Mutating a helical minibinder against an mRNA interferase

The target is an mRNA interferase from Pseudomonadota, possibly a single domain of it.

Target sequence: MLRGEVWWVEFEPAVGSEIRKTRPAVIVSNDAANRNLSRVVVVPVTSSAGRQYPGEAVVTVGGQSSKAMADQIMAADKSRLKTRMGALSKAQMLAVEDAIRVHLALAR

Starting design: QNFKFEMDEEDLKEYREWLKNMSEEGLQEILEGAIESIEEIIEEMKESDDEEDYEEYIEDIMFNIQMIKLAKEFLKKLRAKQ

In silico complex, binder last:
Amino acid sequence: MLRGEVWWVEFEPAVGSEIRKTRPAVIVSNDAANRNLSRVVVVPVTSSAGRQYPGEAVVTVGGQSSKAMADQIMAADKSRLKTRMGALSKAQMLAVEDAIRVHLALAR
Amino acid sequence: QNFKFEMDEEDLKEYREWLKNMSEEGLQEILEGAIESIEEIIEEMKESDDEEDYEEYIEDIMFNIQMIKLAKEFLKKLRAKQ
């Protein structure tokens, strides 16, 4: 599990409801943490067109145009990462990093 | 008996939408990634002493088998168009 890899990740369904369990997400935590901790940090990726907000980045996953949603950044236990789908390019990871900076109000 | 691996119809529809629009290289990457995940799960099962973990391991294997089936389905469709 390395930074920049895209995985099918099981997100909570839960109790109440409704919805989708397993979705693509890109690993954005650093690789030292990825090796040593039980969790990684991921940003979900959606194929839906919809509006693009400032904290989102356009990426390509498996040849499909997609959108990484930094506003949904979260920690995920490694057991929730089900299937590796591929990895983002270096340029695409820079775009994801910029979206995270915008969303979290981090300095440049 | 409250555990079940059942893909909800809406989840399956979304997985198919993702795979439908992928390149041959992308589908091959999913196929390889699912096989690697199963191999890793089997290695973890060999090292685990906890019987409750086995249901989770089995569910994860089943998910990856299903991803293999879907990826092969869409690879076959793409190759038939060539």

The 82-residue binder meets a site made mostly of strands, using three helices and a loop. In helix 1, Trp18 lies against target Trp8, Pro24, Val45 and their neighbors, while the following loop hydrogen-bonds to target Gly62. Helices 2 and 3 cover target Lys82 through Gly86, pairing acidic side chains with target Lys82 and Arg84. All structures and binding effects here are computed estimates that await experimental testing.

Candidate 1. p.Glu29Val is predicted to improve binding. In helix 2, the glutamate forms a salt bridge with target Arg84 and touches target Met85 and Gly86; valine keeps only Met85. A compact nonpolar group probably suits that methionine, and Arg84 already has a partner in binder Glu36. This becomes the current lead.

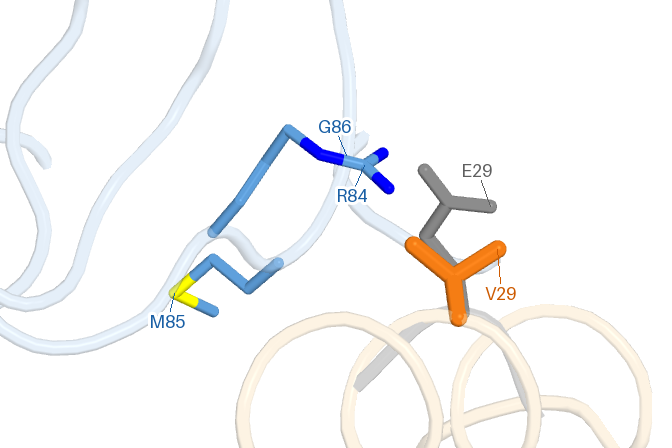
p.Glu29Val near target Arg84, Met85 and Gly86, with the old side chain gray, the new one orange and target residues blue. Only one of the repeated predictions is pictured each time, with dashes for its possible hydrogen bonds; the text follows the consensus of the predictions, so the two can differ.

Candidate 2. p.Gly33Lys with p.Asp60Gly is predicted to destabilize the complex severely, and no reliable pose emerges. Lysine adds bulk where helix 2 grazes target Thr83 and Arg84, while glycine removes helix 3's salt bridge to target Lys82. Either could be responsible, and both are dropped.

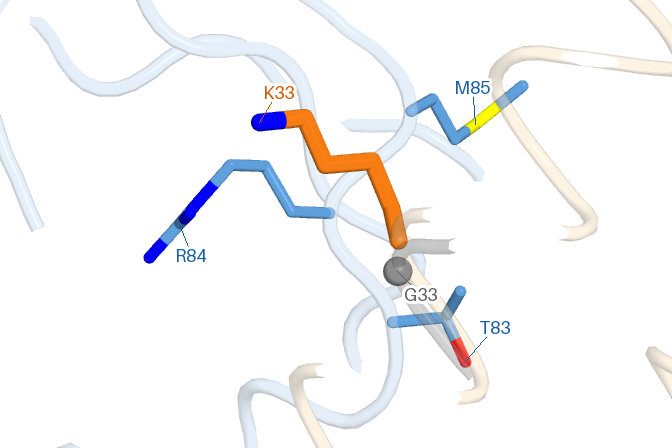
p.Gly33Lys beside target Thr83, Arg84 and Met85.

Candidate 3. p.Ile30Leu with p.Gly33His is far inferior by the score. The model cannot place this binder confidently. Leucine reshapes a side chain that rests on target Met85, and histidine may crowd target Thr83 and Arg84, but their effects cannot be separated.

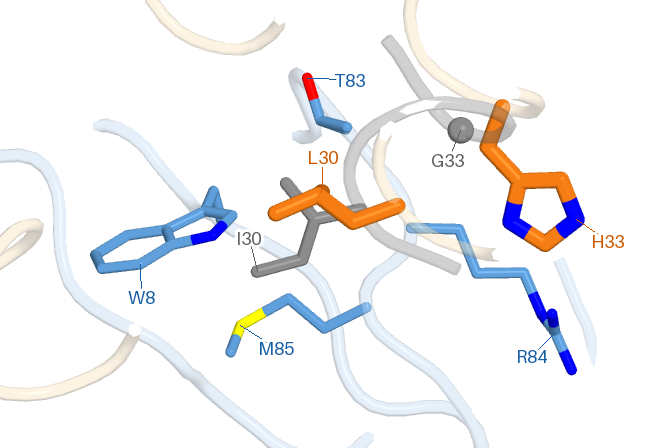
p.Ile30Leu and p.Gly33His with target Trp8, Thr83, Arg84 and Met85.

Candidate 4. p.Gly33Trp alone is predicted to bind much worse, again without a trustworthy pose. Although the glycine hardly contacts target Thr83 and Arg84, its lack of a side chain probably lets helix 2 lie close to that strand. Gly33 stays.

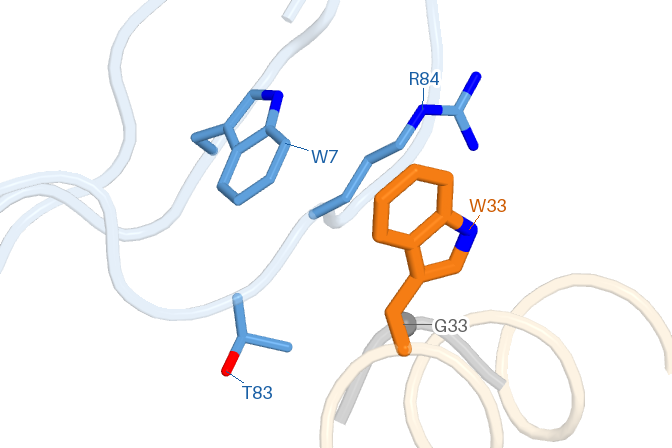
p.Gly33Trp near target Trp7, Thr83 and Arg84.

Candidate 5. p.Ala34Leu is predicted to impair binding heavily. The alanine, next along helix 2, just brushes target Thr83, and with leucine the binder's placement becomes uncertain. Space seems tight here too, so the current lead stands.

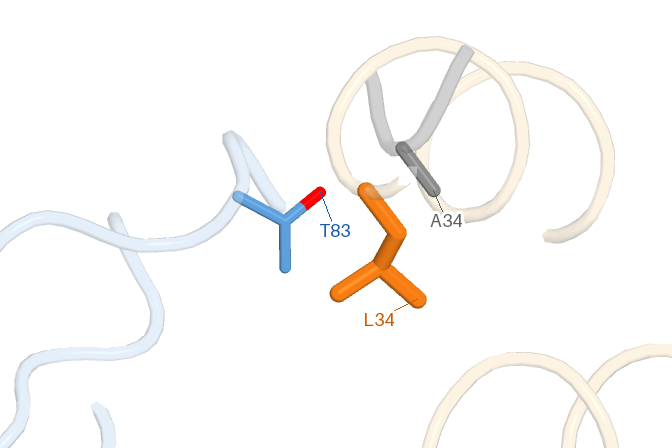
p.Ala34Leu beside target Thr83.

Candidate 6. p.Tyr15Pro leaves predicted binding essentially unchanged and is not adopted. Proline keeps the contact with target Trp8 but loses target Thr22, while binder Glu14 also reaches Trp8. The tyrosine ring appears dispensable, though proline is ordinarily a risky choice within a helix.

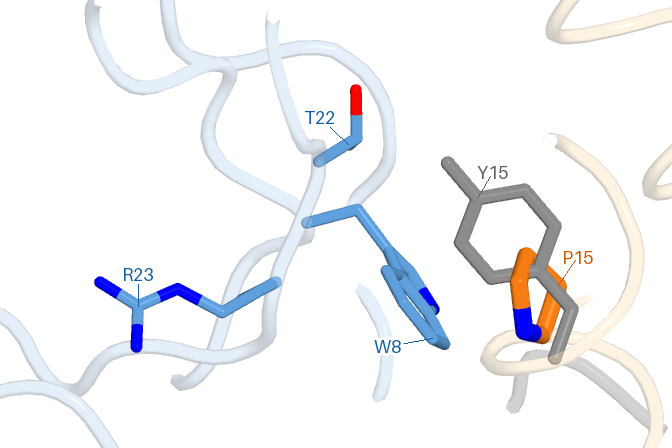
p.Tyr15Pro with target Trp8, Thr22 and Arg23.

Candidate 7. p.Met22Phe with p.Ser23Thr, both in the binder's loop, is predicted to stabilize the complex. In the current lead the methionine touches only target Gly62; phenylalanine also covers target Val61, Gln64 and Met85, as binder Trp18 gives up Val61 and Met85. Threonine preserves the backbone-to-backbone hydrogen bond with Gly62. Broader aromatic packing is a plausible explanation, though neither mutation is tested alone. Both are carried forward.

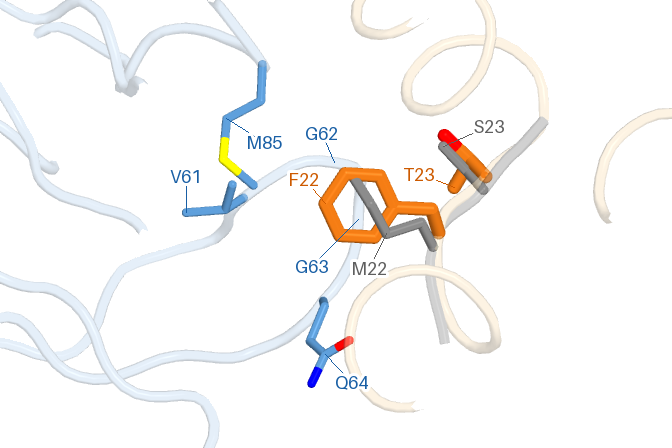
p.Met22Phe and p.Ser23Thr against target Val61, Gly62, Gly63, Gln64 and Met85.

Candidate 8. With p.Glu36Leu, the design is predicted to bind far worse. Helix 2 loses its salt bridge to target Arg84, and leucine finds no lasting contact in exchange. This suggests that the arginine needs an acidic partner, so Glu36 remains.

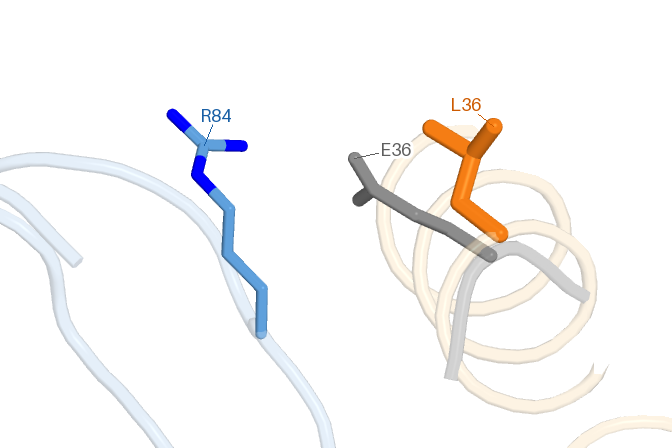
p.Glu36Leu opposite target Arg84.

Candidate 9. p.Val29Glu with p.Phe63His is predicted to destabilize the complex greatly. Glutamate regains the salt bridge to target Arg84 but leaves target Met85. In helix 3, histidine still touches target Lys82 and hydrogen-bonds to target Thr83, but loses phenylalanine's packing on target Trp8 and Thr22. Binder Ser37 also loses its bond to the Lys82 backbone. The new polar contacts apparently cannot repay these losses, and neither mutation is kept.

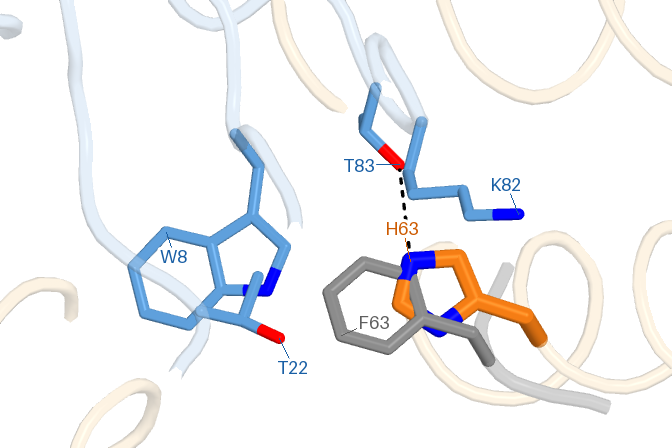
p.Phe63His among target Trp8, Thr22, Lys82 and Thr83.

Candidate 10. p.Tyr15Ile with p.Asn64Gln is superior by the score and becomes the current lead. Isoleucine packs on target Trp8 as tyrosine does, and the longer amide in helix 3 retains hydrogen bonds to target Thr83 and the Lys82 backbone. Elsewhere, binder Asp11 gains hydrogen bonds to target Thr22, while binder Phe63 leaves Trp8. The Asp11 bonds may help, but they also appear in candidate 9, so contacts do not fully explain the gain.

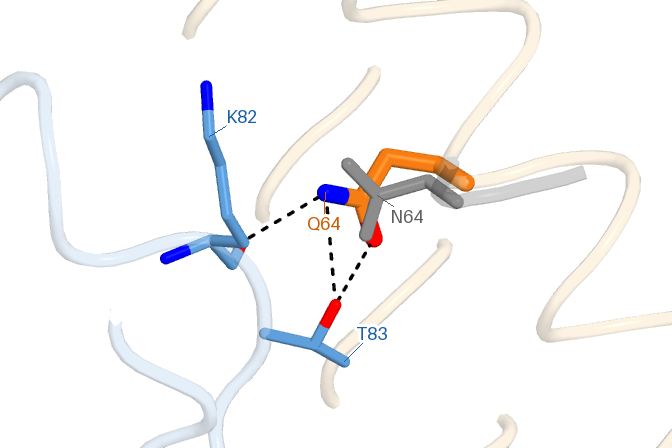
p.Asn64Gln facing target Lys82 and Thr83.

Candidate 11. p.Gly26Val with p.Gln64Ile is predicted to impair binding severely, leaving no credible pose. Valine adds bulk where helix 2 skims target Gly62, and isoleucine's side chain cannot hydrogen-bond to target Lys82 or Thr83. Crowding, lost bonds or both could be the cause.

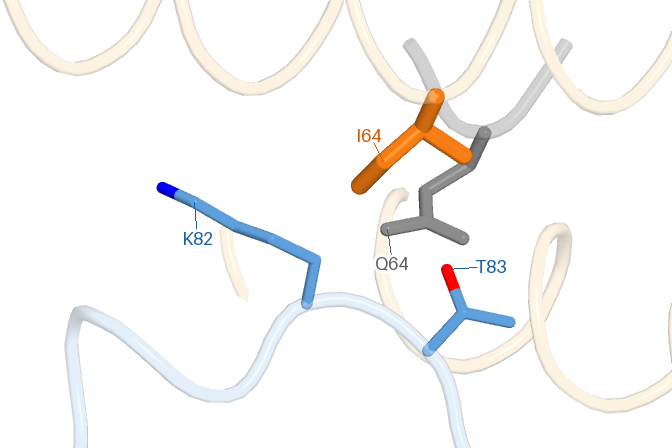
p.Gln64Ile beside target Lys82 and Thr83.

Candidate 12. p.Ile15Phe with p.Trp18Asn falls far below the current lead by the score. Phenylalanine touches target Trp8 and Thr22. Asparagine keeps target Trp8 and Pro24 and gains a hydrogen bond to target Gln64, but abandons target Val45, Thr46, Ser47, Val61 and Ser66. Binder Asp11 also releases Thr22. Losing the broad indole surface is the likeliest cause, although it is not isolated.

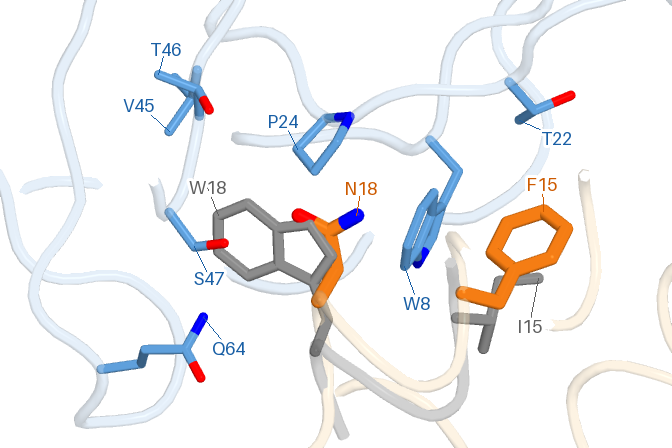
p.Ile15Phe and p.Trp18Asn with target Trp8, Thr22, Pro24, Val45 and Gln64.

Candidate 13. p.Gly26Gln with p.Gly33Tyr is predicted to bind much worse, and its position on the target is unresolved. Both put side chains where helix 2 passes close to the target, at Gly62 and at Thr83 and Arg84 respectively. Candidate 4 suggests that a ring at binder position 33 could suffice to explain this.

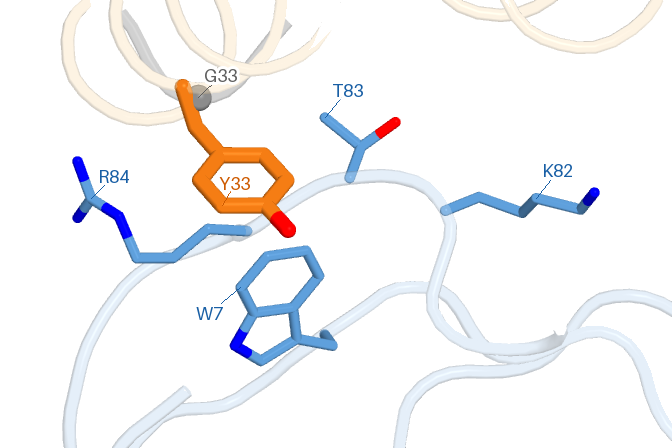
p.Gly33Tyr, laid onto the earlier design's pose, near target Trp7, Lys82, Thr83 and Arg84.

Candidate 14. p.Leu19Phe makes no appreciable difference to predicted binding. The helix 1 leucine has no consistent target contact, whereas phenylalanine reaches target Trp8. That ring is already covered by other binder residues, which may be why more packing adds little. Leu19 is retained.

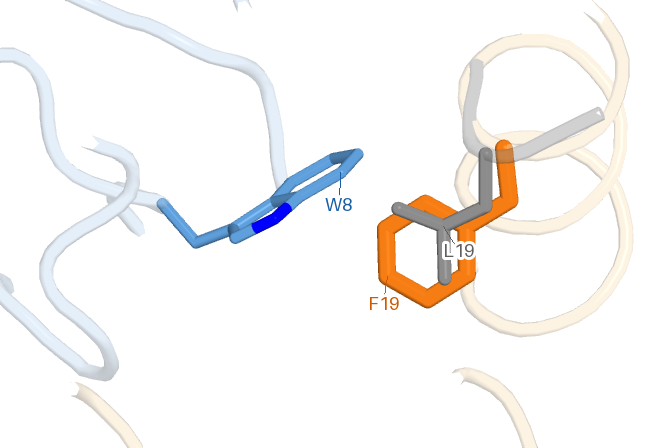
p.Leu19Phe next to target Trp8.

Candidate 15. p.Thr23Tyr with p.Ala34Gln is predicted to destabilize the complex sharply, and no dependable pose is found. Tyrosine may disturb the loop's hydrogen bonds to the target Gly62 backbone, while glutamine enlarges the position facing target Thr83, as in candidate 5. Both are discarded.

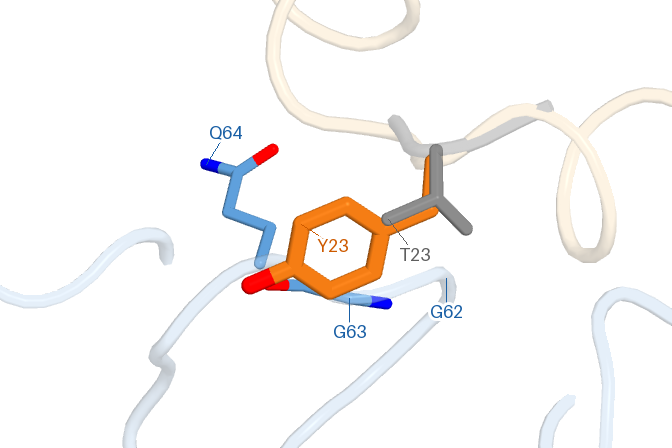
p.Thr23Tyr, laid onto the earlier design's pose, by target Gly62, Gly63 and Gln64.

Candidate 16. p.Glu36Asp is level with the current lead by the score and does not replace it. The shorter acid still forms the salt bridge to target Arg84. Together with candidate 8, this implies that charge matters more here than length.

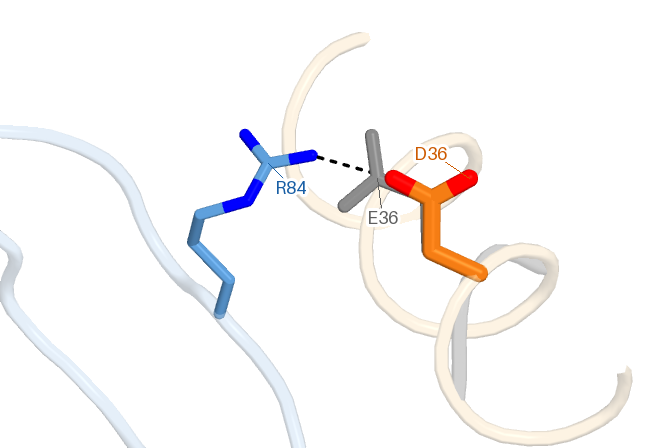
p.Glu36Asp opposite target Arg84.

Candidate 17. p.Trp18Tyr with p.Ala34Glu is predicted to impair binding greatly. Tyrosine keeps much of tryptophan's footprint, adding target Met85 and a hydrogen bond to target Ser66, but loses target Val45 and Thr46. Glutamate hydrogen-bonds to target Thr83, while binder Val29 comes off Met85. The smaller ring may fit less well, or the glutamate may displace helix 2.

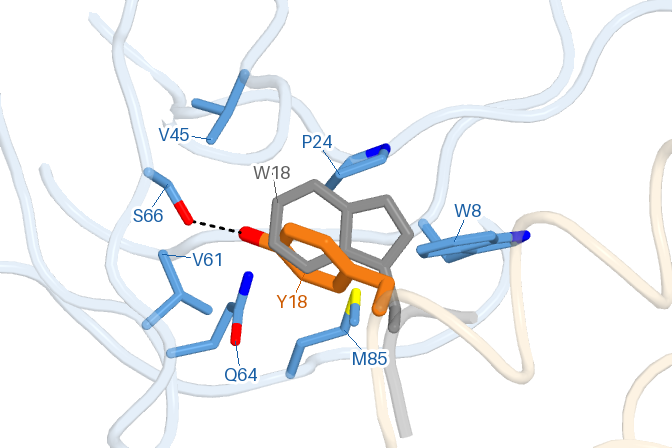
p.Trp18Tyr among target Trp8, Pro24, Val45, Val61, Gln64, Ser66 and Met85.

Candidate 18. p.Glu17Gln with p.Val29Glu is predicted to bind worse. In helix 1, either residue at position 17 only grazes target Gln64. Glutamate at 29 gives up valine's packing on target Met85, this time without forming a salt bridge, and binder Met67 leaves target Thr83. Candidate 1 points to position 29 as the likelier cause.

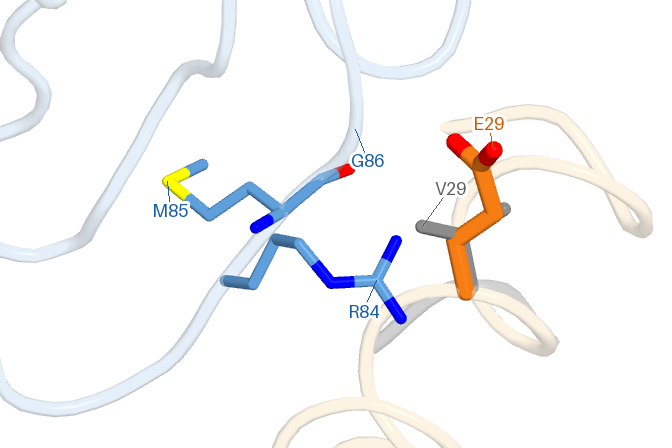
p.Val29Glu near target Arg84, Met85 and Gly86.

Candidate 10 is the best design overall, carrying p.Tyr15Ile, p.Met22Phe, p.Ser23Thr, p.Glu29Val and p.Asn64Gln. It is predicted to bind far better than the start, with a confidently modelled interface.

Final design: QNFKFEMDEEDLKEIREWLKNFTEEGLQVILEGAIESIEEIIEEMKESDDEEDYEEYIEDIMFQIQMIKLAKEFLKKLRAKQ

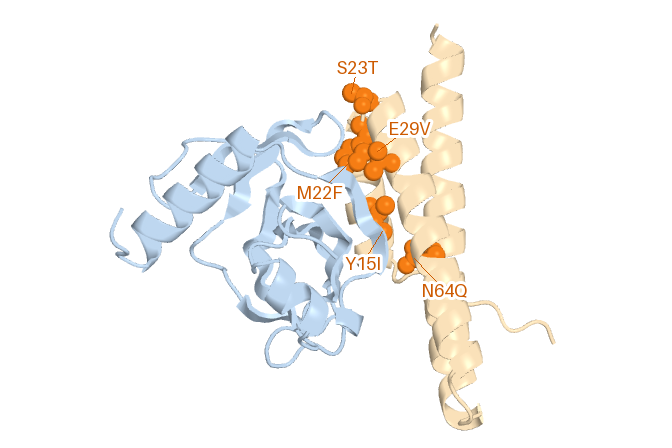
The final complex, with the target pale blue, the binder pale orange and side chains that differ from the start as orange spheres.

The predictions favor a large aromatic at binder position 18, spanning target Trp8, Pro24 and Val45, and nonpolar cover for target Met85 from binder Phe22, Val29 and Ile30. They favor an acid, glutamate or aspartate, at binder position 36 for target Arg84. The best design also holds target Lys82 and Thr83 through binder Ser37, Asp60, Phe63 and Gln64, target Gly62 through binder Thr23, and target Thr22 through binder Asp11, though none of these is tested alone. Binder positions 15 and 19 appear more permissive.

Above all, the predictions argue against enlarging binder Gly33 or Ala34 and, on evidence from paired mutations only, Gly26. These residues make almost no contact, yet their small size probably lets helix 2 sit against the target. Trading nonpolar packing for extra polar bonds is also disfavored, as is removing the acid that faces target Arg84 from position 36.